Redesigning a minibinder against a MarR family regulator

An arginine on one of the target's helices stood out at this site, meeting an alanine and two aspartates of the starting binder. The target was a DNA-binding MarR family transcriptional regulator from Rhodobacterales, and the binder was a helical protein of 91 residues. All structures here were modeled, so every effect on binding is a prediction and none is a measurement.

Target sequence: MSKDQARALQAAISTMVRIQKIMEPSLKTTHGTLKLAPPDIQTMRFISEHPGSMSNAVARFLGVVPTTMSSIVDRLVKRGFVSRVRPEENRRAVALHLTEAGADVFAKLAAEELESSERMLSFLNDAQREEFVACAIKIAEGLERLKDQAE

Starting binder: LEELEDQIEEAFQQLQESDDAKEQAKLLYRLSQLFMEYMDKAADLQQEAEDEGDKAEADALYASIQDAHERFLQILFYGVGKIRRAEEAEQ

A model of the two together, with the target as the first chain:
């Protein structure tokens, strides 16, 4: 791997971020309109995929300490997007669920993310799309292993 | 927020100076925790500004959250590349 390839990748990522930032106000995105922070969105995603999760499971997934996780959950509960539920068989357990409003908001966020991915891929032909997605998955898997090693 | 910014800068400097892949991975994980804490605290301050009707402050805090997330992504890619090079040097 050459330093020129690493510089080219960094420049491309920087360009993608810059252009998204310039265009965000005109796109009227859900996260921009509601001013949702990345930790809030990631928390909603995890709860959507794993309804009934306890705070410690979410905290482990996000890599945050319990006080930060409690702060995020409290903020999402205050905004009406997350609820705390006590199961009938174990009233001392507190499970996290998206509310109807939270599920609706997250569905819009997810759809907008998919549309953004589709726009990104639209600049590539079919062969390039297949190769790019395969490489992105390998990079994501490598990042997950790195997180596991650092824990 | 200023204390977290100082801790982030200090940890990033340590990452830049490290030659050991395991140390680099731990520093990168610590940086991710610091950025998440920064964004969480800034989000609380943003909510307080919204509640007080201070739209200018709320907007500035939201921009700071987005800038922090962007910077963390840049640091993440830098750190992963550095770890890979350190691992190759050990072969």
């Amino acid at each position: 791997m050459s330093k020129d390839q690493a510089r080219a990748l960094q420049a491309a990522i920087s360009t993608m971020v810059r252009i998204q930032k310039i265009m965000e106000p005109s796109l009227k995105t859900t996260h921009g309109t509601l001013k949702l922070a990345p930790p809030d969105i990631q928390t909603m995603r995890f709860i959507s995929e794993h309804p009934g999760s306890m705070s410690n499971a979410v905290a482990r997934f996000l890599g945050v300490v319990p006080t930060t996780m409690s702060s995020i959950v409290d903020r999402l509960v205050k905004r009406g997007f997350v609820s705390r539920v006590r199961p009938e068989e174990n009233r001392r357990a507190v499970a996290l669920h998206l509310t109807e409003a939270g599920a609706d908001v997250f569905a819009k966020l997810a759809a907008e993310e998919l549309e953004s991915s589709e726009r990104m891929l639209s600049f590539l032909n079919d062969a390039q799309r297949e190769e790019f997605v395969a490489c992105a998955i390998k990079i994501a898997e490598g990042l997950e292993r790195l997180k596991d090693q650092a824990e | 927020l200023e204390e977290l910014e100082d801790q982030i800068e200090e940890a990033f400097q340590q990452l830049q100076e490290s030659d050991d892949a395991k140390e680099q991975a731990k520093l990168l994980y610590r940086l991710s925790q610091l950025f998440m804490e920064y964004m969480d605290k800034a989000a609380d301050l943003q909510q307080e500004a919204e509640d007080e009707g201070d739209k200018a402050e709320a907007d500035a805090l939201y921009a700071s959250i987005q800038d922090a997330h962007e910077r963390f992504l840049q640091i993440l890619f830098y750190g992963v590349g550095k770890i890979r090079r350190a691992e190759e040097a050990e072969q």

The binder's second helix ran past that arginine, target Arg75, while its third reached target Lys21, Lys35 and Leu146. Each variant made two changes to the parent sequence, meaning the best binder up to that point.

Variant 1. Tyr29Phe and Tyr62Phe removed two hydroxyls. Binder Tyr29 had rested against target Gly63, Ala150 and Glu151, while Tyr62 lay against Gly32 and Lys35 and hydrogen bonded to the His31 backbone. The variant scored level with the parent sequence, which was retained. Both rings kept their neighbors, so the lost hydrogen bond appeared dispensable.

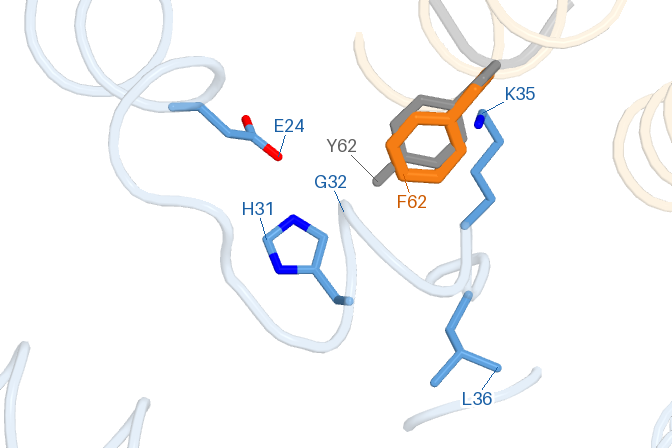
Tyr62Phe beside target His31, Gly32 and Lys35, with the old side chain gray, the new one orange and target residues blue. In every panel, a dashed line is a polar contact in that particular model; the text follows the consensus of the predictions, so the two can differ.

Variant 2. Asp40Ala and Val80Ala shortened two side chains. Binder Asp40 had touched target Thr68 and Ile72, hydrogen bonded to Ser71, and held Arg75 through a salt bridge and a backbone hydrogen bond; Val80 had touched Leu143. Predicted binding was essentially unchanged, and neither change was kept. Ala40 met only target Pro39 and Ile72, and Ala80 had no steady partner. Contacts shifted elsewhere too, perhaps compensating for the losses.

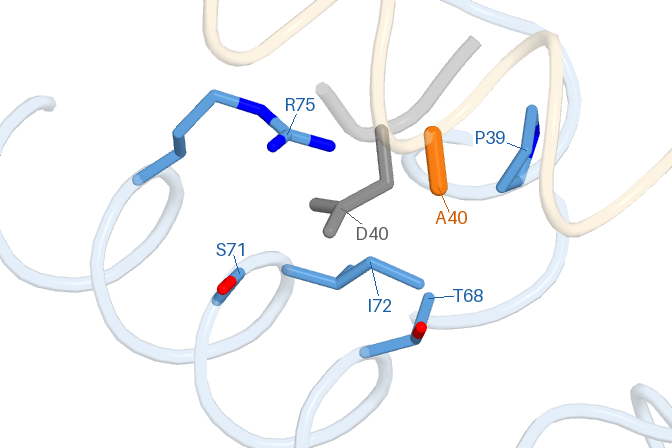
Asp40Ala with target Pro39, Thr68, Ser71, Ile72 and Arg75.

Variant 3. Glu37His changed a residue that only grazed target Thr68, and Glu70Arg reversed a charge that had touched target Val17 and paired with Lys21. The result scored about the same, leaving the parent sequence in place. His37 stayed peripheral. Arg70 lay along target Val17 and Lys21 and hydrogen bonded to Gln20, possibly making up for the salt bridge.

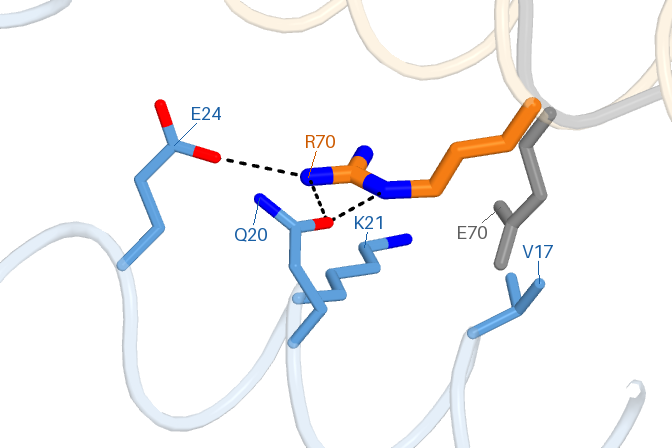
Glu70Arg near target Val17, Gln20 and Lys21.

Variant 4. Ala25Leu enlarged a residue just within reach of target Leu146 and Ala150, while Tyr62Val removed the ring beside target His31, Gly32 and Lys35. This pair scored far below the parent sequence and was dropped. Leu25 reached target Leu146, Gln149 and Ala150, but Val62 retained only Lys35. I suspected the missing ring, since a short, branched side chain covers much less surface.

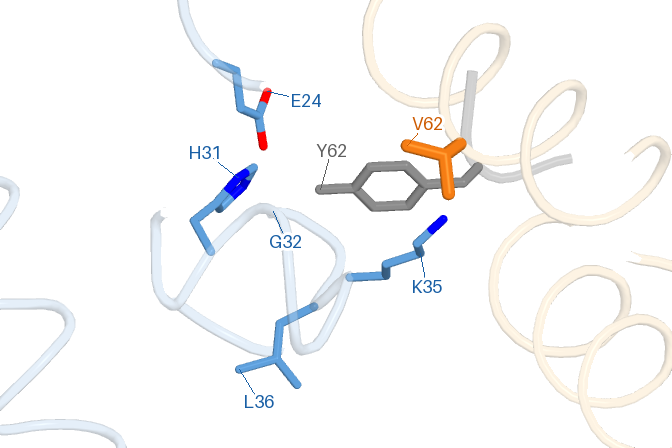
Tyr62Val beside target His31, Gly32 and Lys35.

Variant 5. Ala25Lys came with Asp44Thr. Binder Ala25 had skimmed the target's C-terminal helix, and Asp44 had made a hydrogen bond to target Ser71 and a salt bridge to Arg75. Together they were predicted to boost binding, and this became the parent sequence. Lys25 leaned on target Leu146, and Thr44 hydrogen bonded to both Ser71 and Arg75. A neutral hydroxyl may have fitted there at a lower cost in shed water than a carboxylate, though either change could have supplied the gain.

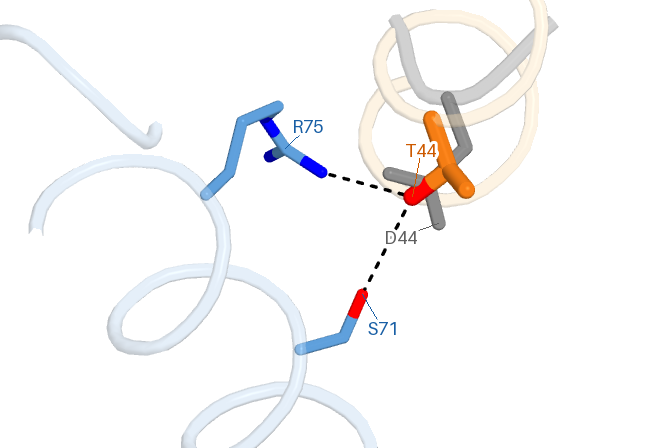
Asp44Thr with target Ser71 and Arg75.

Variant 6. Asp59Glu and Tyr62Ile both concerned target Lys35, which had formed a salt bridge with binder Asp59 and rested against Tyr62. Predicted binding diminished sharply, so both were discarded. Ile62 still touched the lysine, but Glu59 found no steady partner. The longer acid may have been poorly placed, and a branched side chain again seemed a weak substitute for the ring.

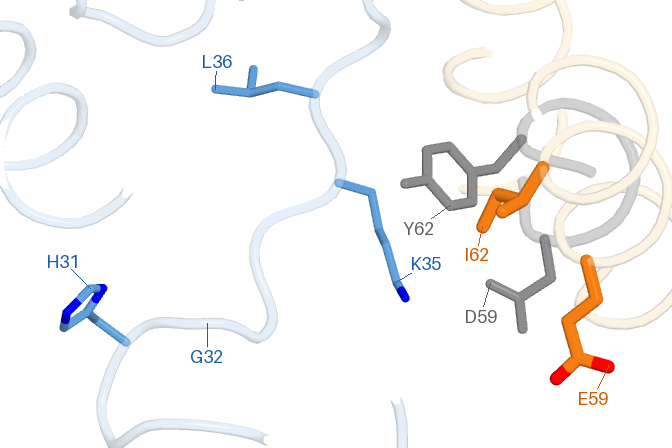
Tyr62Ile and Asp59Glu around target Lys35 and Leu36.

Variant 7. Ala43Ser added a hydroxyl against target Arg75, and Gln47Glu charged a residue lying against target Lys78 and Arg79. The variant scored below the parent sequence and was set aside. Ser43 kept its contact, while Glu47 touched Arg75 and formed a salt bridge with Arg79. That new pairing was not enough; one possible cost was enclosing the serine hydroxyl without a partner.

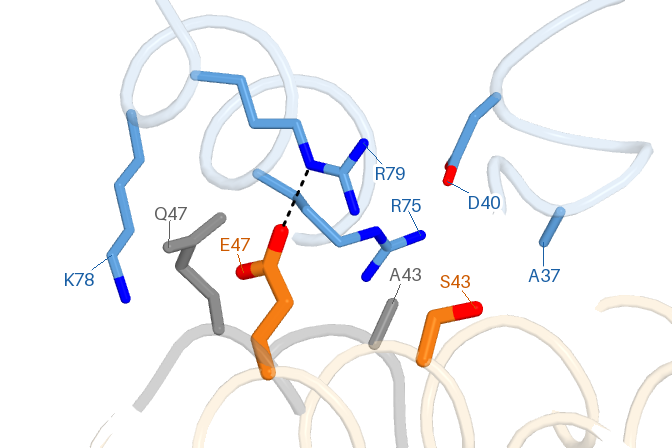
Gln47Glu and Ala43Ser near target Arg75, Lys78 and Arg79.

Variant 8. Glu37Ser altered the marginal contact with target Thr68, and Thr44Ile replaced the hydroxyl bonded to target Ser71 and Arg75. These changes were predicted to diminish binding and were not kept. Ser37 remained marginal, and Ile44 only brushed its former partners. Binder Asp40 also lost target Ile72 and its backbone hydrogen bond to Arg75, and binder Met36 lost Leu62. A hydrocarbon at this polar spot probably loosened the surrounding interface.

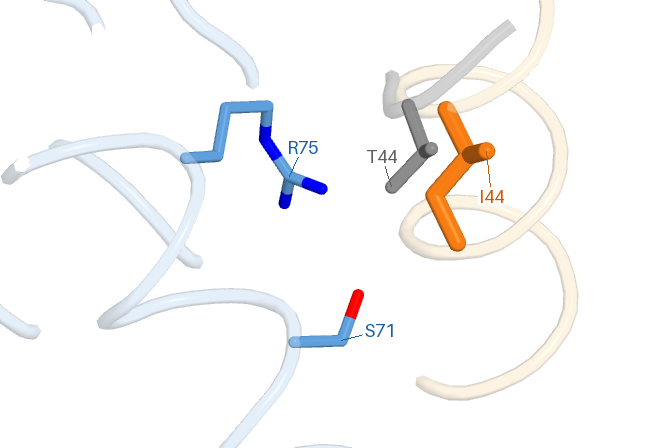
Thr44Ile facing target Ser71 and Arg75.

Variant 9. Lys25Arg swapped the base resting on target Leu146, and Met39Glu replaced a methionine covering target Pro38 and Pro39. The parent sequence scored above this variant and stayed. Arg25 still met Leu146, but Glu39 reached only Pro39, and binder Asp40 slipped off target Ile72. Proline rings offer a carboxylate no hydrogen bond donor, making the lost methionine the likelier cause.

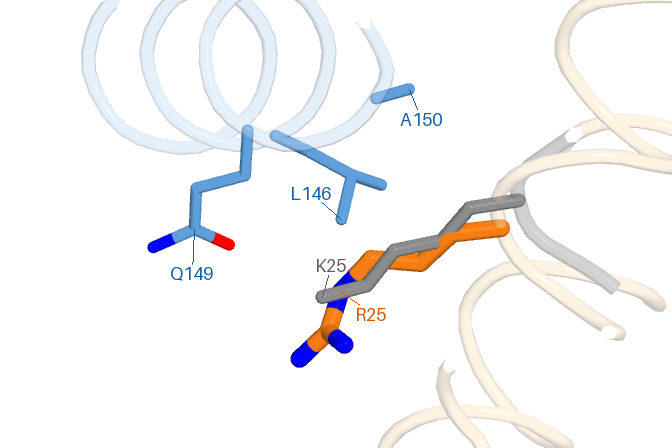
Lys25Arg beside target Leu146, Gln149 and Ala150.

Variant 10. Thr44Tyr and Gln46Trp introduced aromatic rings. Binder Thr44 had bonded to target Ser71 and Arg75, whereas Gln46 had scarcely reached Lys35. The pair scored below the parent sequence and went no further. Trp46 settled against target Lys35 and Arg79, but binder Asp59 lost its salt bridge to Lys35, and Tyr44 merely grazed Arg75. The added bulk apparently did not repay the lost polar bonds.

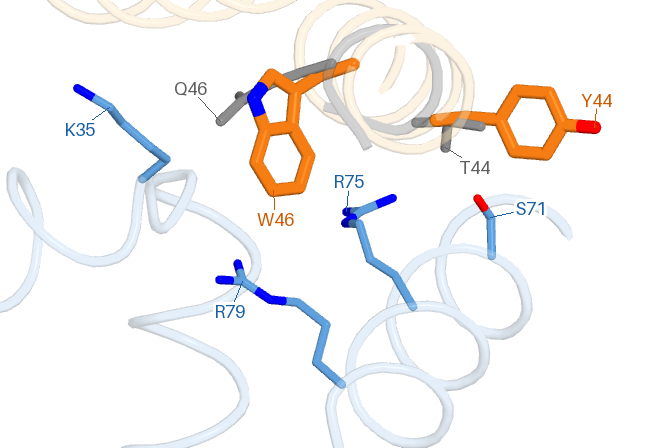
Gln46Trp and Thr44Tyr with target Lys35, Ser71, Arg75 and Arg79.

Variant 11. Gln33Met and Glu37Leu made two fringe residues hydrophobic, the first lightly touching target Gly63 and Val65, the second Thr68. Predicted binding hardly moved, and the parent sequence stood. Both new side chains remained at the fringe, probably too distant to bury useful surface.

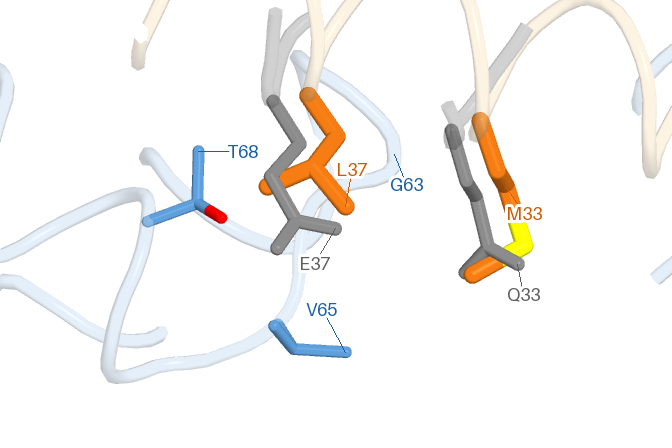
Gln33Met and Glu37Leu near target Gly63, Val65 and Thr68.

Variant 12. Asp40Glu lengthened the acid set among target Thr68, Ser71, Ile72 and Arg75, and Asp67Asn neutralized one in faint contact with target Lys21. The variant scored far below the parent sequence and was rejected. The model could not place the binder reliably, leaving no contacts to interpret. Since alanine had been tolerated at binder position 40, crowding by glutamate was plausible, although Asn67 could have contributed.

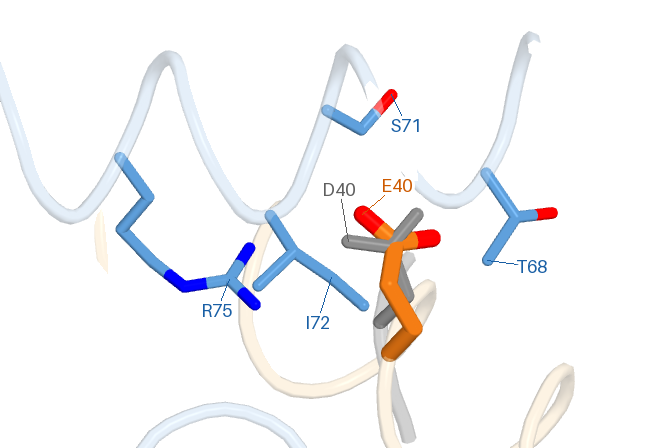
Asp40Glu among target Thr68, Ser71, Ile72 and Arg75.

Variant 13. Lys25Leu removed the charge next to target Leu146, and Thr44Ser trimmed a methyl from the residue bonded to target Ser71 and Arg75. The two sequences scored alike, so the parent sequence remained. Leu25 spread across target Leu146, Gln149 and Ala150, while Ser44 kept the Arg75 hydrogen bond. A small hydroxyl seemed sufficient, and the tolerance of Leu25 pointed further toward Val62 as the problem in variant 4.

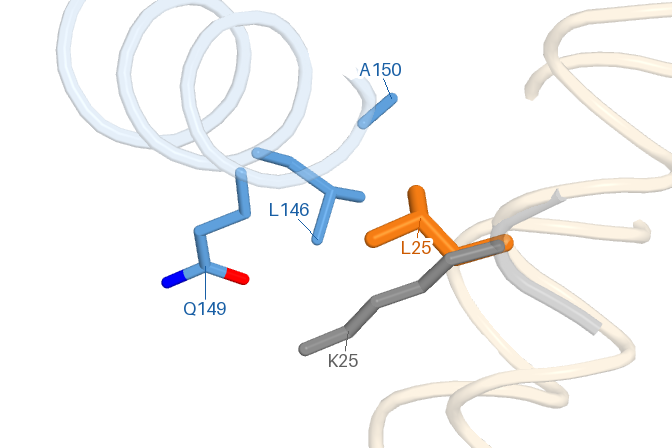
Lys25Leu against target Leu146, Gln149 and Ala150.

Variant 14. Lys25Gln and Tyr29Ser changed the residues touching target Leu146 and, for the tyrosine, Ala150 and Glu151. No clear difference in binding was predicted, and neither was adopted. Gln25 only skimmed target Leu146 and Gln149, and Ser29 had no steady contact, while binder Tyr62 gained a hydrogen bond to target Glu24. Contacts with the target's C-terminal end therefore looked expendable.

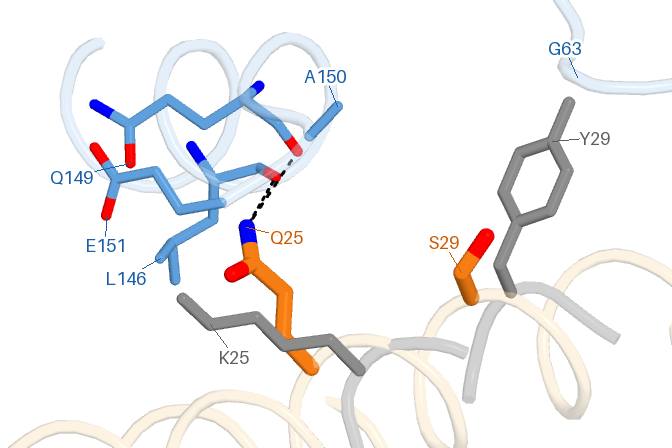
Lys25Gln and Tyr29Ser near target Leu146, Gln149, Ala150 and Glu151.

Variant 15. Gln46Pro replaced a residue in slight contact with target Lys35, and Asp59Glu again lengthened that lysine's salt bridge partner. A steep drop in binding was predicted, and the pair was abandoned. No trustworthy bound arrangement emerged. Proline lacks the backbone NH that a helix needs and may have distorted the binder's second helix, but Glu59 had now appeared in two poor variants and was also suspect.

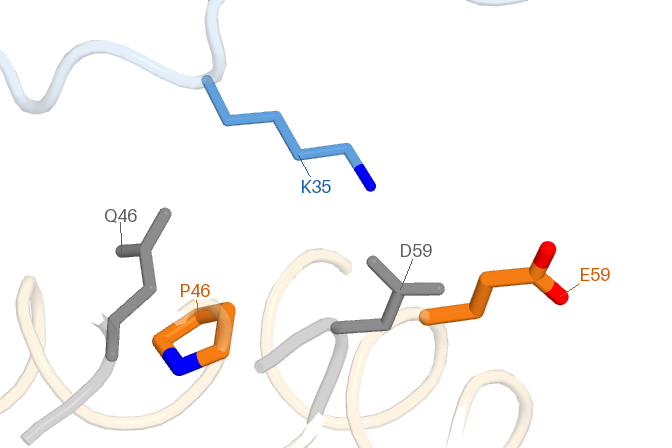
Asp59Glu and Gln46Pro beside target Lys35.

Variant 16. Lys25Leu returned at the contact with target Leu146, joined by Ala43Glu, where the binder's methyl group had sat against target Arg75. This combination scored far below the parent sequence and was dropped. Its position on the target was too uncertain to give contacts. Leu25 had been tolerated in variant 13, which implicated Glu43. Despite complementing the arginine's charge, it probably lacked room and came close to target Asp40.

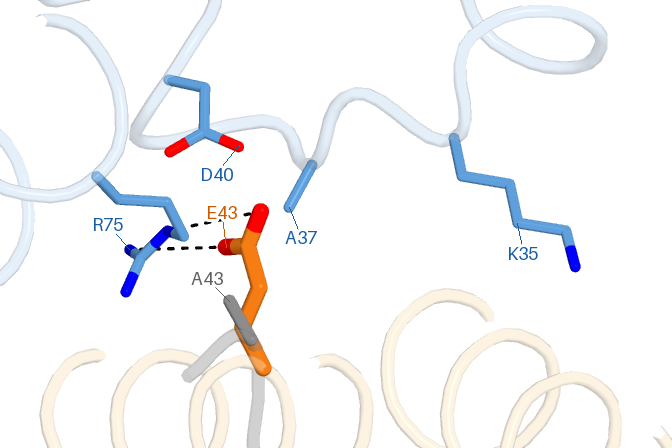
Ala43Glu with target Lys35, Ala37, Asp40 and Arg75.

Variant 17. Tyr29Leu replaced the ring against target Ala150 and Glu151, and Asp51Glu extended the acid paired with target Lys78. The variant scored above the parent sequence, and both changes were kept. Each new residue preserved its contacts. Binder Gln47 now met target Arg75 and binder Glu50 formed a salt bridge with Arg79, although binder Asp40 lost Ile72. A closer fit along this basic helix might explain the gain, but neither change was tested alone.

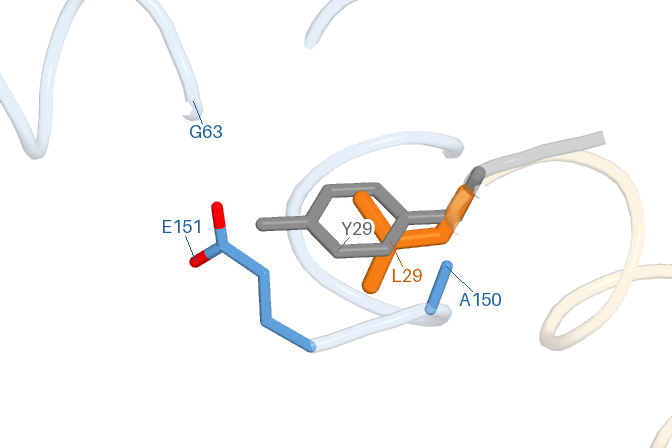
Tyr29Leu near target Gly63, Ala150 and Glu151.

The best design was variant 17, which carried Ala25Lys, Tyr29Leu, Asp44Thr and Asp51Glu. It scored above the starting binder, and its interface was modeled with confidence.

Final binder: LEELEDQIEEAFQQLQESDDAKEQKKLLLRLSQLFMEYMDKAATLQQEAEEEGDKAEADALYASIQDAHERFLQILFYGVGKIRRAEEAEQ

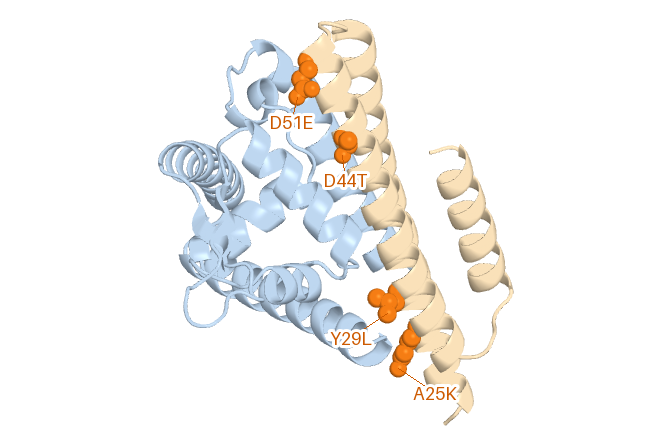
The final complex, with the target pale blue, the binder pale orange and side chains differing from the start shown as orange spheres.

For this target, the predictions favored a close fit around Arg75: alanine at binder position 43, a small hydroxyl side chain at 44, and nothing longer than aspartate at 40. They also favored methionine at 39 over the target's two prolines, an aromatic ring at 62 and aspartate at 59 beside target Lys35, and glutamates at 50 and 51 facing target Arg79 and Lys78. Binder positions 25, 29, 33 and 37 accepted varied chemistry, with lysine at 25 and leucine at 29 in the best design.

The predictions disfavored glutamate at binder positions 39, 40, 43 and 59, bulky side chains at 44, valine or isoleucine at 62, and proline within the second helix. Because changes came in pairs, these preferences remained inferences. Overall, this basic surface appeared to reward side chains of the right size and reach more than extra negative charge.